# Nanobody design against a DUF2794 domain-containing protein

The nanobody covers one face of a DUF2794 domain-containing protein from Alphaproteobacteria: the side of a helix, the strands next to it and a nearby loop. All structures and changes in binding described here are computed, not measured.

Target sequence: MSHMNVTRKQTKAFYFSRAELSVILSAYATRVANSDWRDYALDHIANCAIFSIFRHTHEQPLFTIEKHRQKGKDKALFMLRDRQKILFKGTKLSDLISYLHRLPRLVK

Starting nanobody: QVQLQESGGGLVQAGGSLRLSCVASGRISDDNLNVWFRQAPGKERKFVAAILLDVTAYAESVKGRFTISRDNAKNTVHLQMNSLKPEDTAVYYCHSSDSEYRESYWGKGTQVTVSS

Numbering is sequential along each chain, with no antibody scheme. Each candidate edits the nanobody and is compared with the parent, the best design up to that point.

At the start, the nanobody's CDR2 and framework lie along the target helix, from R18 to A33. CDR1, CDR2 and CDR3 converge on target Y40 in a strand, and CDR3 also reaches target F54 and T57.

## 1. D54W + S97K

In the prediction, D54W + S97K seems to hurt binding. In CDR2, D54 has a salt bridge and a backbone hydrogen bond with target R18, whereas tryptophan only rests against it. In CDR3, K97 keeps serine's contact with target Y40 and pairs with target D39, as does the binder's R102.

Meanwhile, binder L33 loses its contact with target L25 and its backbone bond to target Y40, and binder V35 leaves target A29. The new charge pairs apparently do not cover these losses. The parent stays.

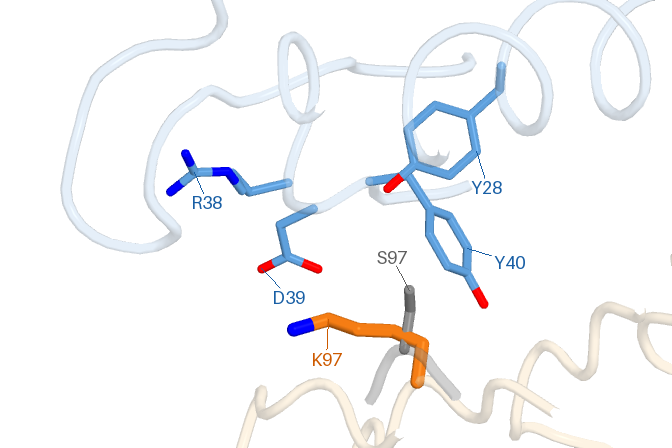
S97K near target Y28, R38, D39 and Y40, with the old side chain gray, the new one orange and target residues blue. These views use one predicted model apiece and draw its polar contacts as dashes; only those that persist from model to model count as bonds in the text.

## 2. D31T + T56V

D31T + T56V is predicted to preserve affinity. Position 31 in CDR1 still hydrogen-bonds to target Y40, and position 56 in CDR2 to target S22. Both bonds use the binder's backbone, which probably explains why the side chains can change. Neither edit is kept.

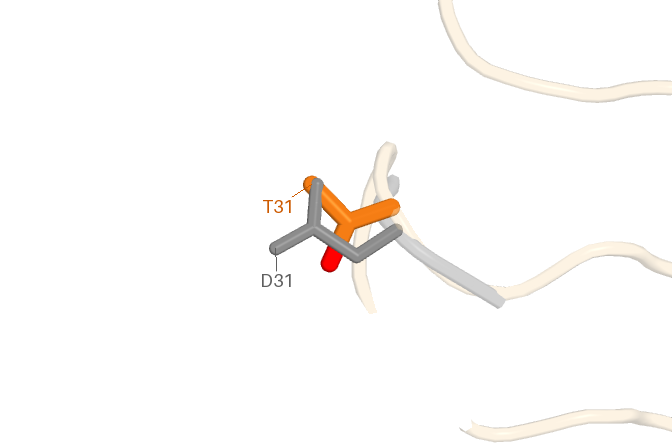
D31T, with no target residue close enough to draw.

## 3. Y101N

According to the model, Y101N likely has no effect on binding. This CDR3 tyrosine only grazes target T57, and asparagine makes no lasting contact, so the ring seems to contribute little. The parent is unchanged.

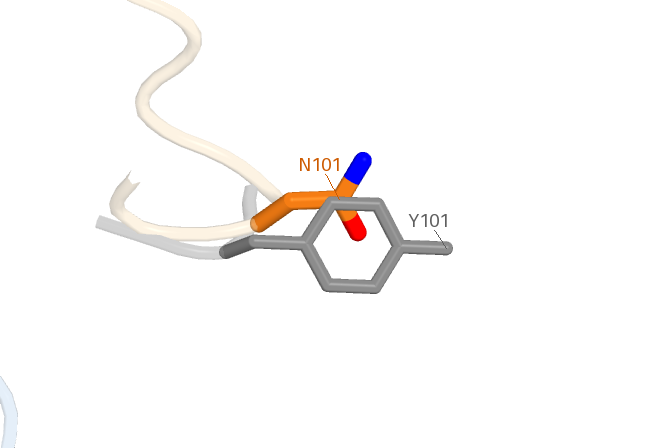
Y101N, with no target residue in drawing range.

## 4. L53Y + S104T

With L53Y + S104T, predicted affinity is gained. Position 53 in CDR2 brushes target L42 before and after, and position 104 in CDR3 stays at the fringe of target R38 and D39. The contacts do not explain the gain, and neither edit can be credited alone. Both pass into the new parent.

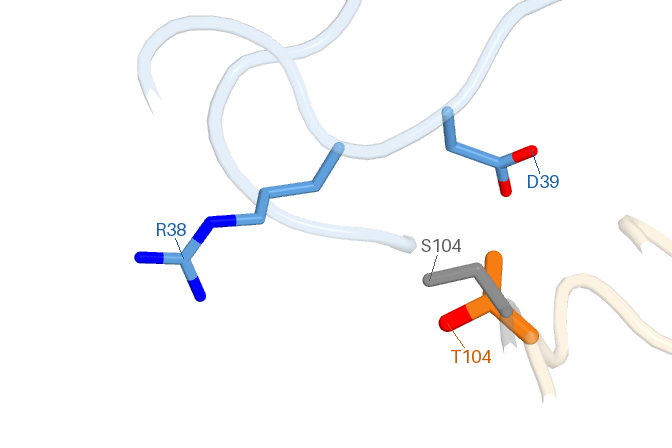
S104T beside target R38 and D39.

## 5. L52P + V55R

For L52P + V55R, the computed call is far worse. In the parent's CDR2, L52 sits against target L25 and Y40, and V55 against target R18, L21 and S22. The candidate cannot be placed reliably, so its contacts are unknown. Proline may distort the loop, and arginine would bring bulk and positive charge next to target R18. Both edits are dropped.

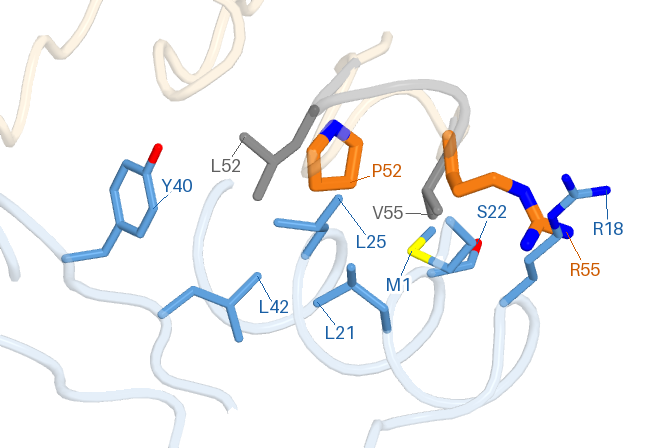
V55R and L52P laid onto the parent's pose, near target R18, L21, S22, L25 and Y40.

## 6. V55Y

V55Y seems to hurt modelled binding badly. Tyrosine still meets target R18 and L21 but gives up valine's contact with target S22. Over in CDR3, R102 loses its backbone bond to target T57. This single edit suggests that a large ring fits poorly between CDR2 and the helix. Valine stays.

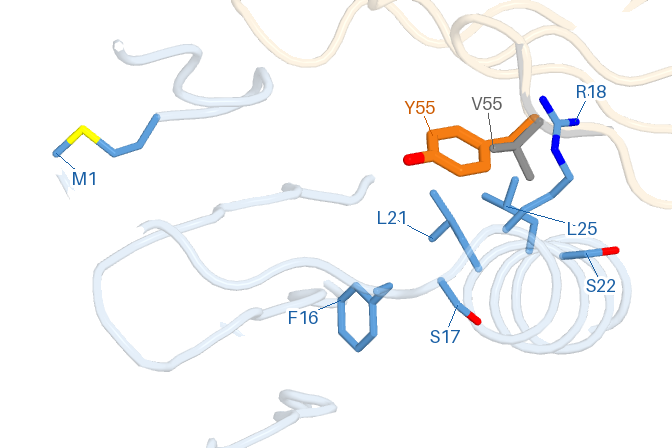
V55Y among target R18, L21, S22 and L25.

## 7. Y101A

Y101A comes out as affinity-preserving in the calculation. Neither tyrosine nor alanine holds a contact with the target here, consistent with a CDR3 side chain outside the interface. The edit is not adopted.

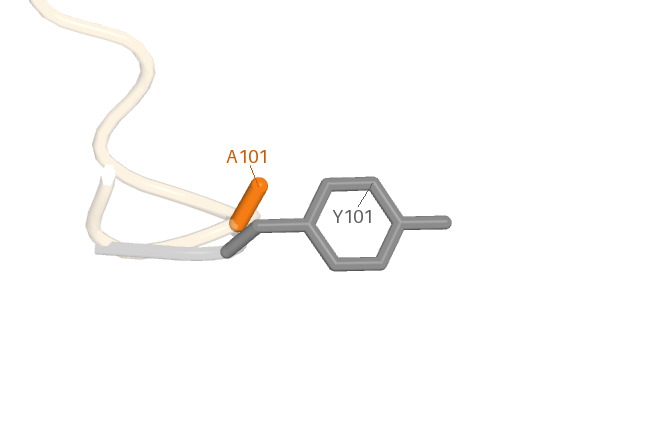
Y101A, with no target residue near enough to show.

## 8. V55H + S97H

By the model's account, V55H + S97H likely diminishes binding sharply. Like tyrosine, H55 touches target R18 and L21 but not S22. In CDR3, H97 keeps target Y40 and adds packing and a hydrogen bond with target D39, while the binder's D31 loses its backbone bond to target Y40. A ring at 55 is again a plausible cause, though H97 may share the blame. The parent stands.

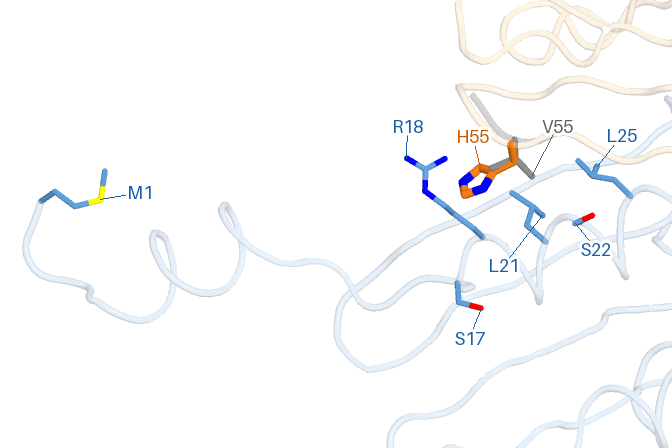
V55H beside target R18, L21, S22 and L25.

## 9. S29T

After S29T, predicted affinity is neither gained nor lost. This CDR1 position has no persistent target contact with either residue, so the extra methyl group presumably has nothing to meet. Serine remains.

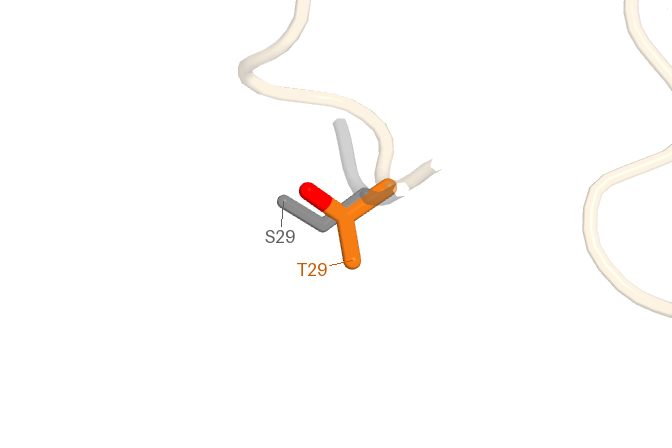
S29T, with no target residue close enough to draw.

## 10. L52A + V55H

The model's call on L52A + V55H is far worse. No trustworthy binding position emerges. Alanine removes most of the side chain that covers target L25 and Y40, and histidine puts a ring where valine meets the helix. Either could unseat CDR2, and neither is kept.

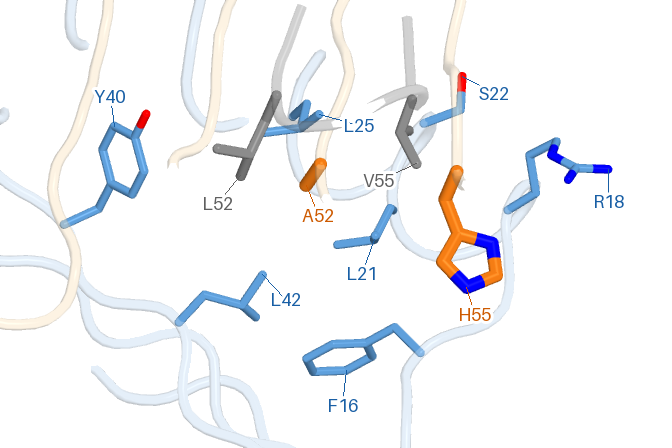
V55H and L52A near target R18, L21, S22, L25 and Y40.

## 11. Y53L + R102S

Y53L + R102S seems not to matter for predicted binding. Restoring leucine at 53 removes a faint touch on target L42. In this parent, CDR3's R102 forms a salt bridge with target D39 and lies against target F54 and T57. Serine retains only the packing and backbone bond with T57. Unless the edits offset each other, neither the tyrosine nor the arginine's charge appears essential. The parent keeps both.

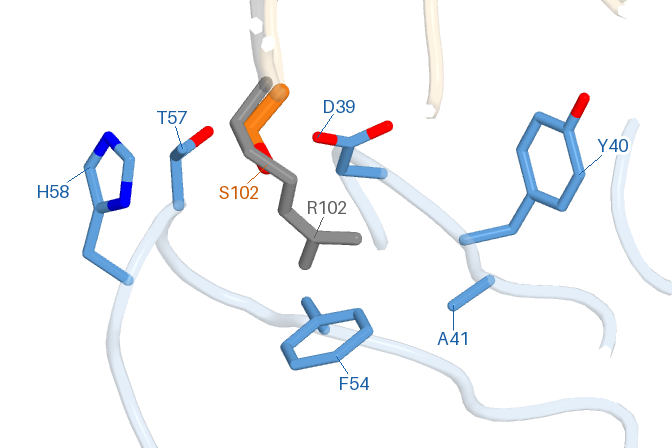
R102S near target D39, F54, T57 and H58.

## 12. L52W

L52W is modelled as strongly affinity-lowering. The nanobody shifts on the target, and tryptophan meets target Y15, L42 and H44 in place of L25 and Y40. In CDR3, S97 leaves target Y40, and R102 loses target F54 and its backbone bond to target T57. Tryptophan is hydrophobic but apparently too large for leucine's place. Leucine stays.

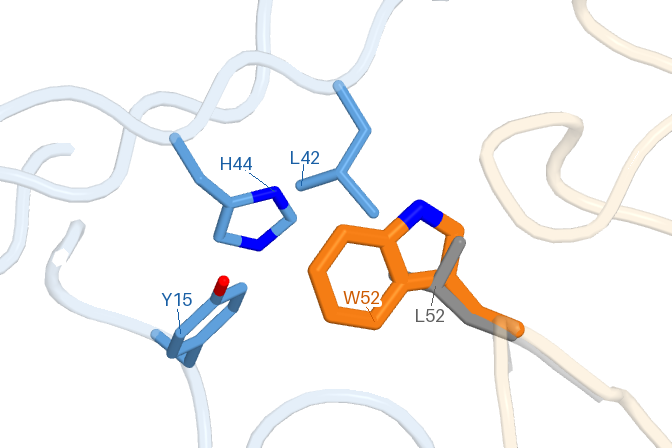
L52W with the parent laid onto the new pose, near target Y15, L42 and H44.

## 13. L52T + T56R

The model indicates that L52T + T56R likely weakens binding greatly. T52 still touches target L25 but trades packing on target Y40 for a hydrogen bond. R56 keeps the backbone bond to target S22, while its CDR2 neighbour A57 loses target S26. A polar bond may be a poor substitute for leucine's nonpolar surface, although arginine's share is unresolved. The pair is discarded.

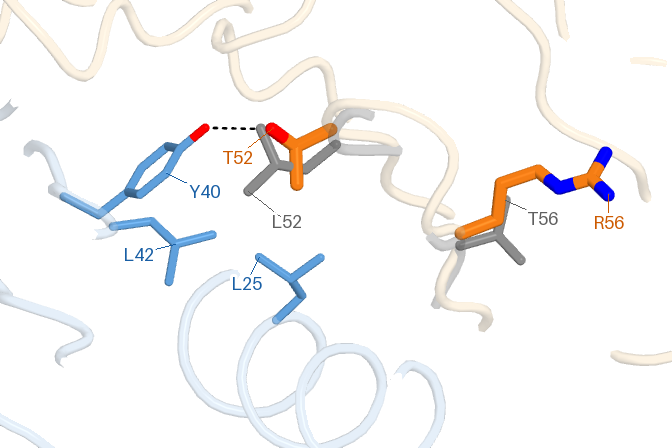
L52T and T56R, with target L25, Y40 and L42.

## 14. L52S + A57T

With L52S + A57T, much predicted affinity is lost. The model finds no dependable placement. Serine is small and polar for the patch at target L25 and Y40, and threonine may crowd the spot where A57 lies against target S22, L25 and S26. The two effects cannot be separated, and the parent stays.

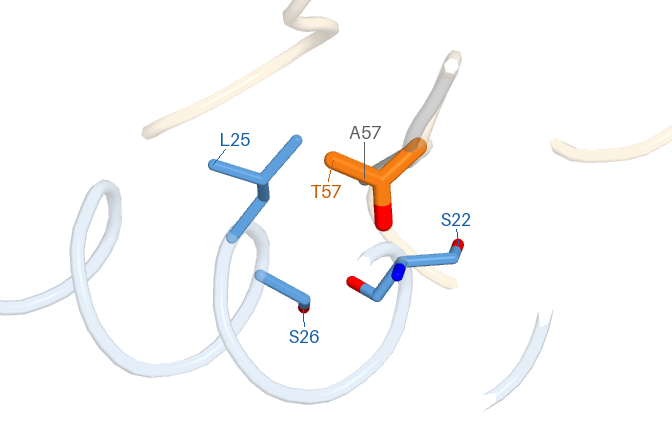
A57T laid onto the parent's pose, beside target S22, L25 and S26.

## 15. Y101R

For Y101R, the predicted call is no difference. Arginine finds no stable target partner, just like asparagine and alanine. This CDR3 position seems indifferent to the sizes and charges tried, and tyrosine remains.

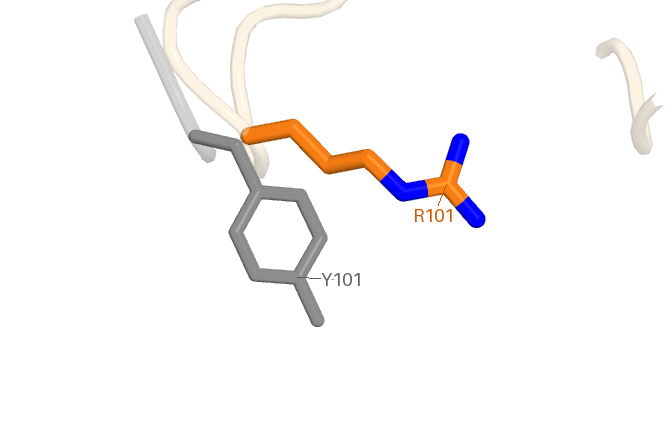
Y101R, with no target residue in drawing range.

## 16. R102Y + T104W

In the model, R102Y + T104W seems to hurt binding severely. Y102 rests on target T57 but lacks arginine's backbone bond to it, the salt bridge to target D39 and the contact with target F54. W104 loses threonine's light touch on target R38 and D39, and binder S97 leaves target Y40. Since the R102S candidate tolerates losing the salt bridge, bulky rings displacing CDR3 are a likelier cause. Neither edit is kept.

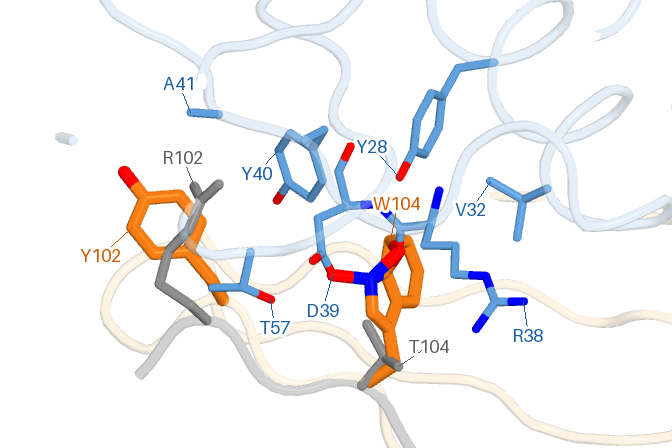
R102Y and T104W near target R38, D39, Y40 and T57.

## 17. L33N + Y53V

L33N + Y53V is computed to be strongly affinity-lowering. In CDR1, L33 spans target L25, Y28 and Y40, whereas asparagine keeps only the packing and backbone bond with Y40. In CDR2, V53 loses a marginal contact with target L42. Lost hydrophobic cover at 33 is the more plausible cause, though it is not tested alone. The parent holds.

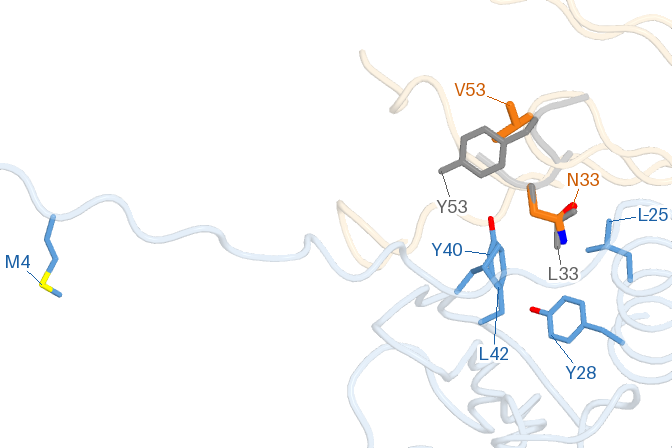
L33N and Y53V near target L25, Y28, Y40 and L42.

## 18. T56L

From the model's results, T56L likely enhances binding. This CDR2 position keeps its backbone bond to target S22, and leucine adds no contact of its own. In the framework, R45 gains a hydrogen bond to the backbone of target A33. The nanobody may settle differently along the helix, but the contacts do not show how leucine would cause that. T56L joins the parent.

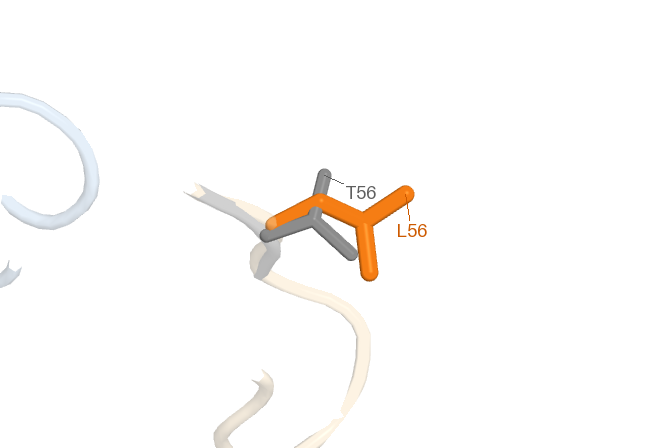
T56L, with no target residue near enough to show.

## 19. S99G + E100I

As a result of S99G + E100I, predicted affinity is lost. Neither CDR3 position has a firm target contact in this parent. G99 only skims target Y40 and A41, and I100 gains no partner. Elsewhere, binder A57 loses target S26 and binder R102 loses its salt bridge to target D39. The effect may be indirect, perhaps through glycine loosening the loop. Both edits are dropped.

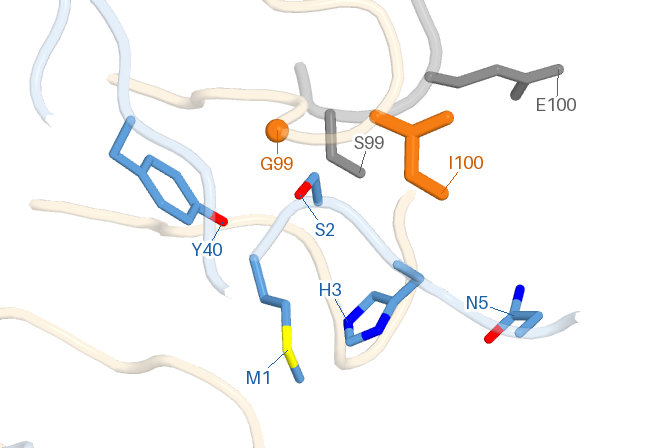
S99G and E100I near target M1, S2, H3, N5 and Y40.

## The final design

The best design is the starting nanobody with L53Y + T56L + S104T. It is predicted to bind far better than the start, with a confidently modelled interface.

Final nanobody: QVQLQESGGGLVQAGGSLRLSCVASGRISDDNLNVWFRQAPGKERKFVAAILYDVLAYAESVKGRFTISRDNAKNTVHLQMNSLKPEDTAVYYCHSSDSEYRETYWGKGTQVTVSS

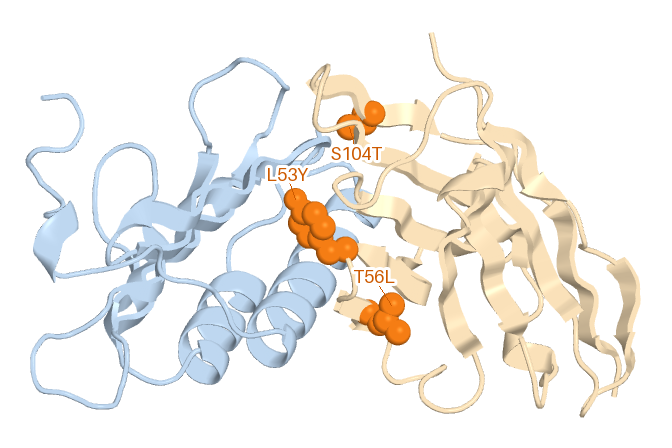
The final complex, with the target pale blue, the binder pale orange and side chains that differ from the start as orange spheres.

## What this target wants from a binder

The predictions favor medium-sized hydrophobic side chains on the patch formed by target L25, Y28 and Y40, supplied by binder L33 and L52. Along the helix, they favor compact V55 against target R18, L21 and S22. The best design also keeps small A57 against target S22 and S26, and acidic D54 paired with target R18, though neither is tested alone. Framework F37, R45 and F47 cover the rest of the helix, and binder E44 pairs with target R105. These framework positions are untested.

Binder positions 31 and 56 bond through the backbone, leaving some choice of side chain. Leucine at 56 is the only individually demonstrated gain in the predictions, while Y53 and T104 are favored as a pair. In CDR3, S97 meets target Y40, T104 meets target D39, and R102 reaches target D39, F54, T57 and H58, although serine appears tolerable at 102. Positions 29 and 101 make little predicted difference.

The predictions argue against tryptophan at 52 and tyrosine at 55. With less certainty, because the edits come in pairs, they also disfavor proline or small or polar residues at 52, histidine or arginine at 55, asparagine at 33, aromatic rings at 102 and 104 together, and S99G + E100I. Neither candidate that reaches for target D39 from position 97 improves predicted binding, so preserving the close hydrophobic fit looks like the better priority.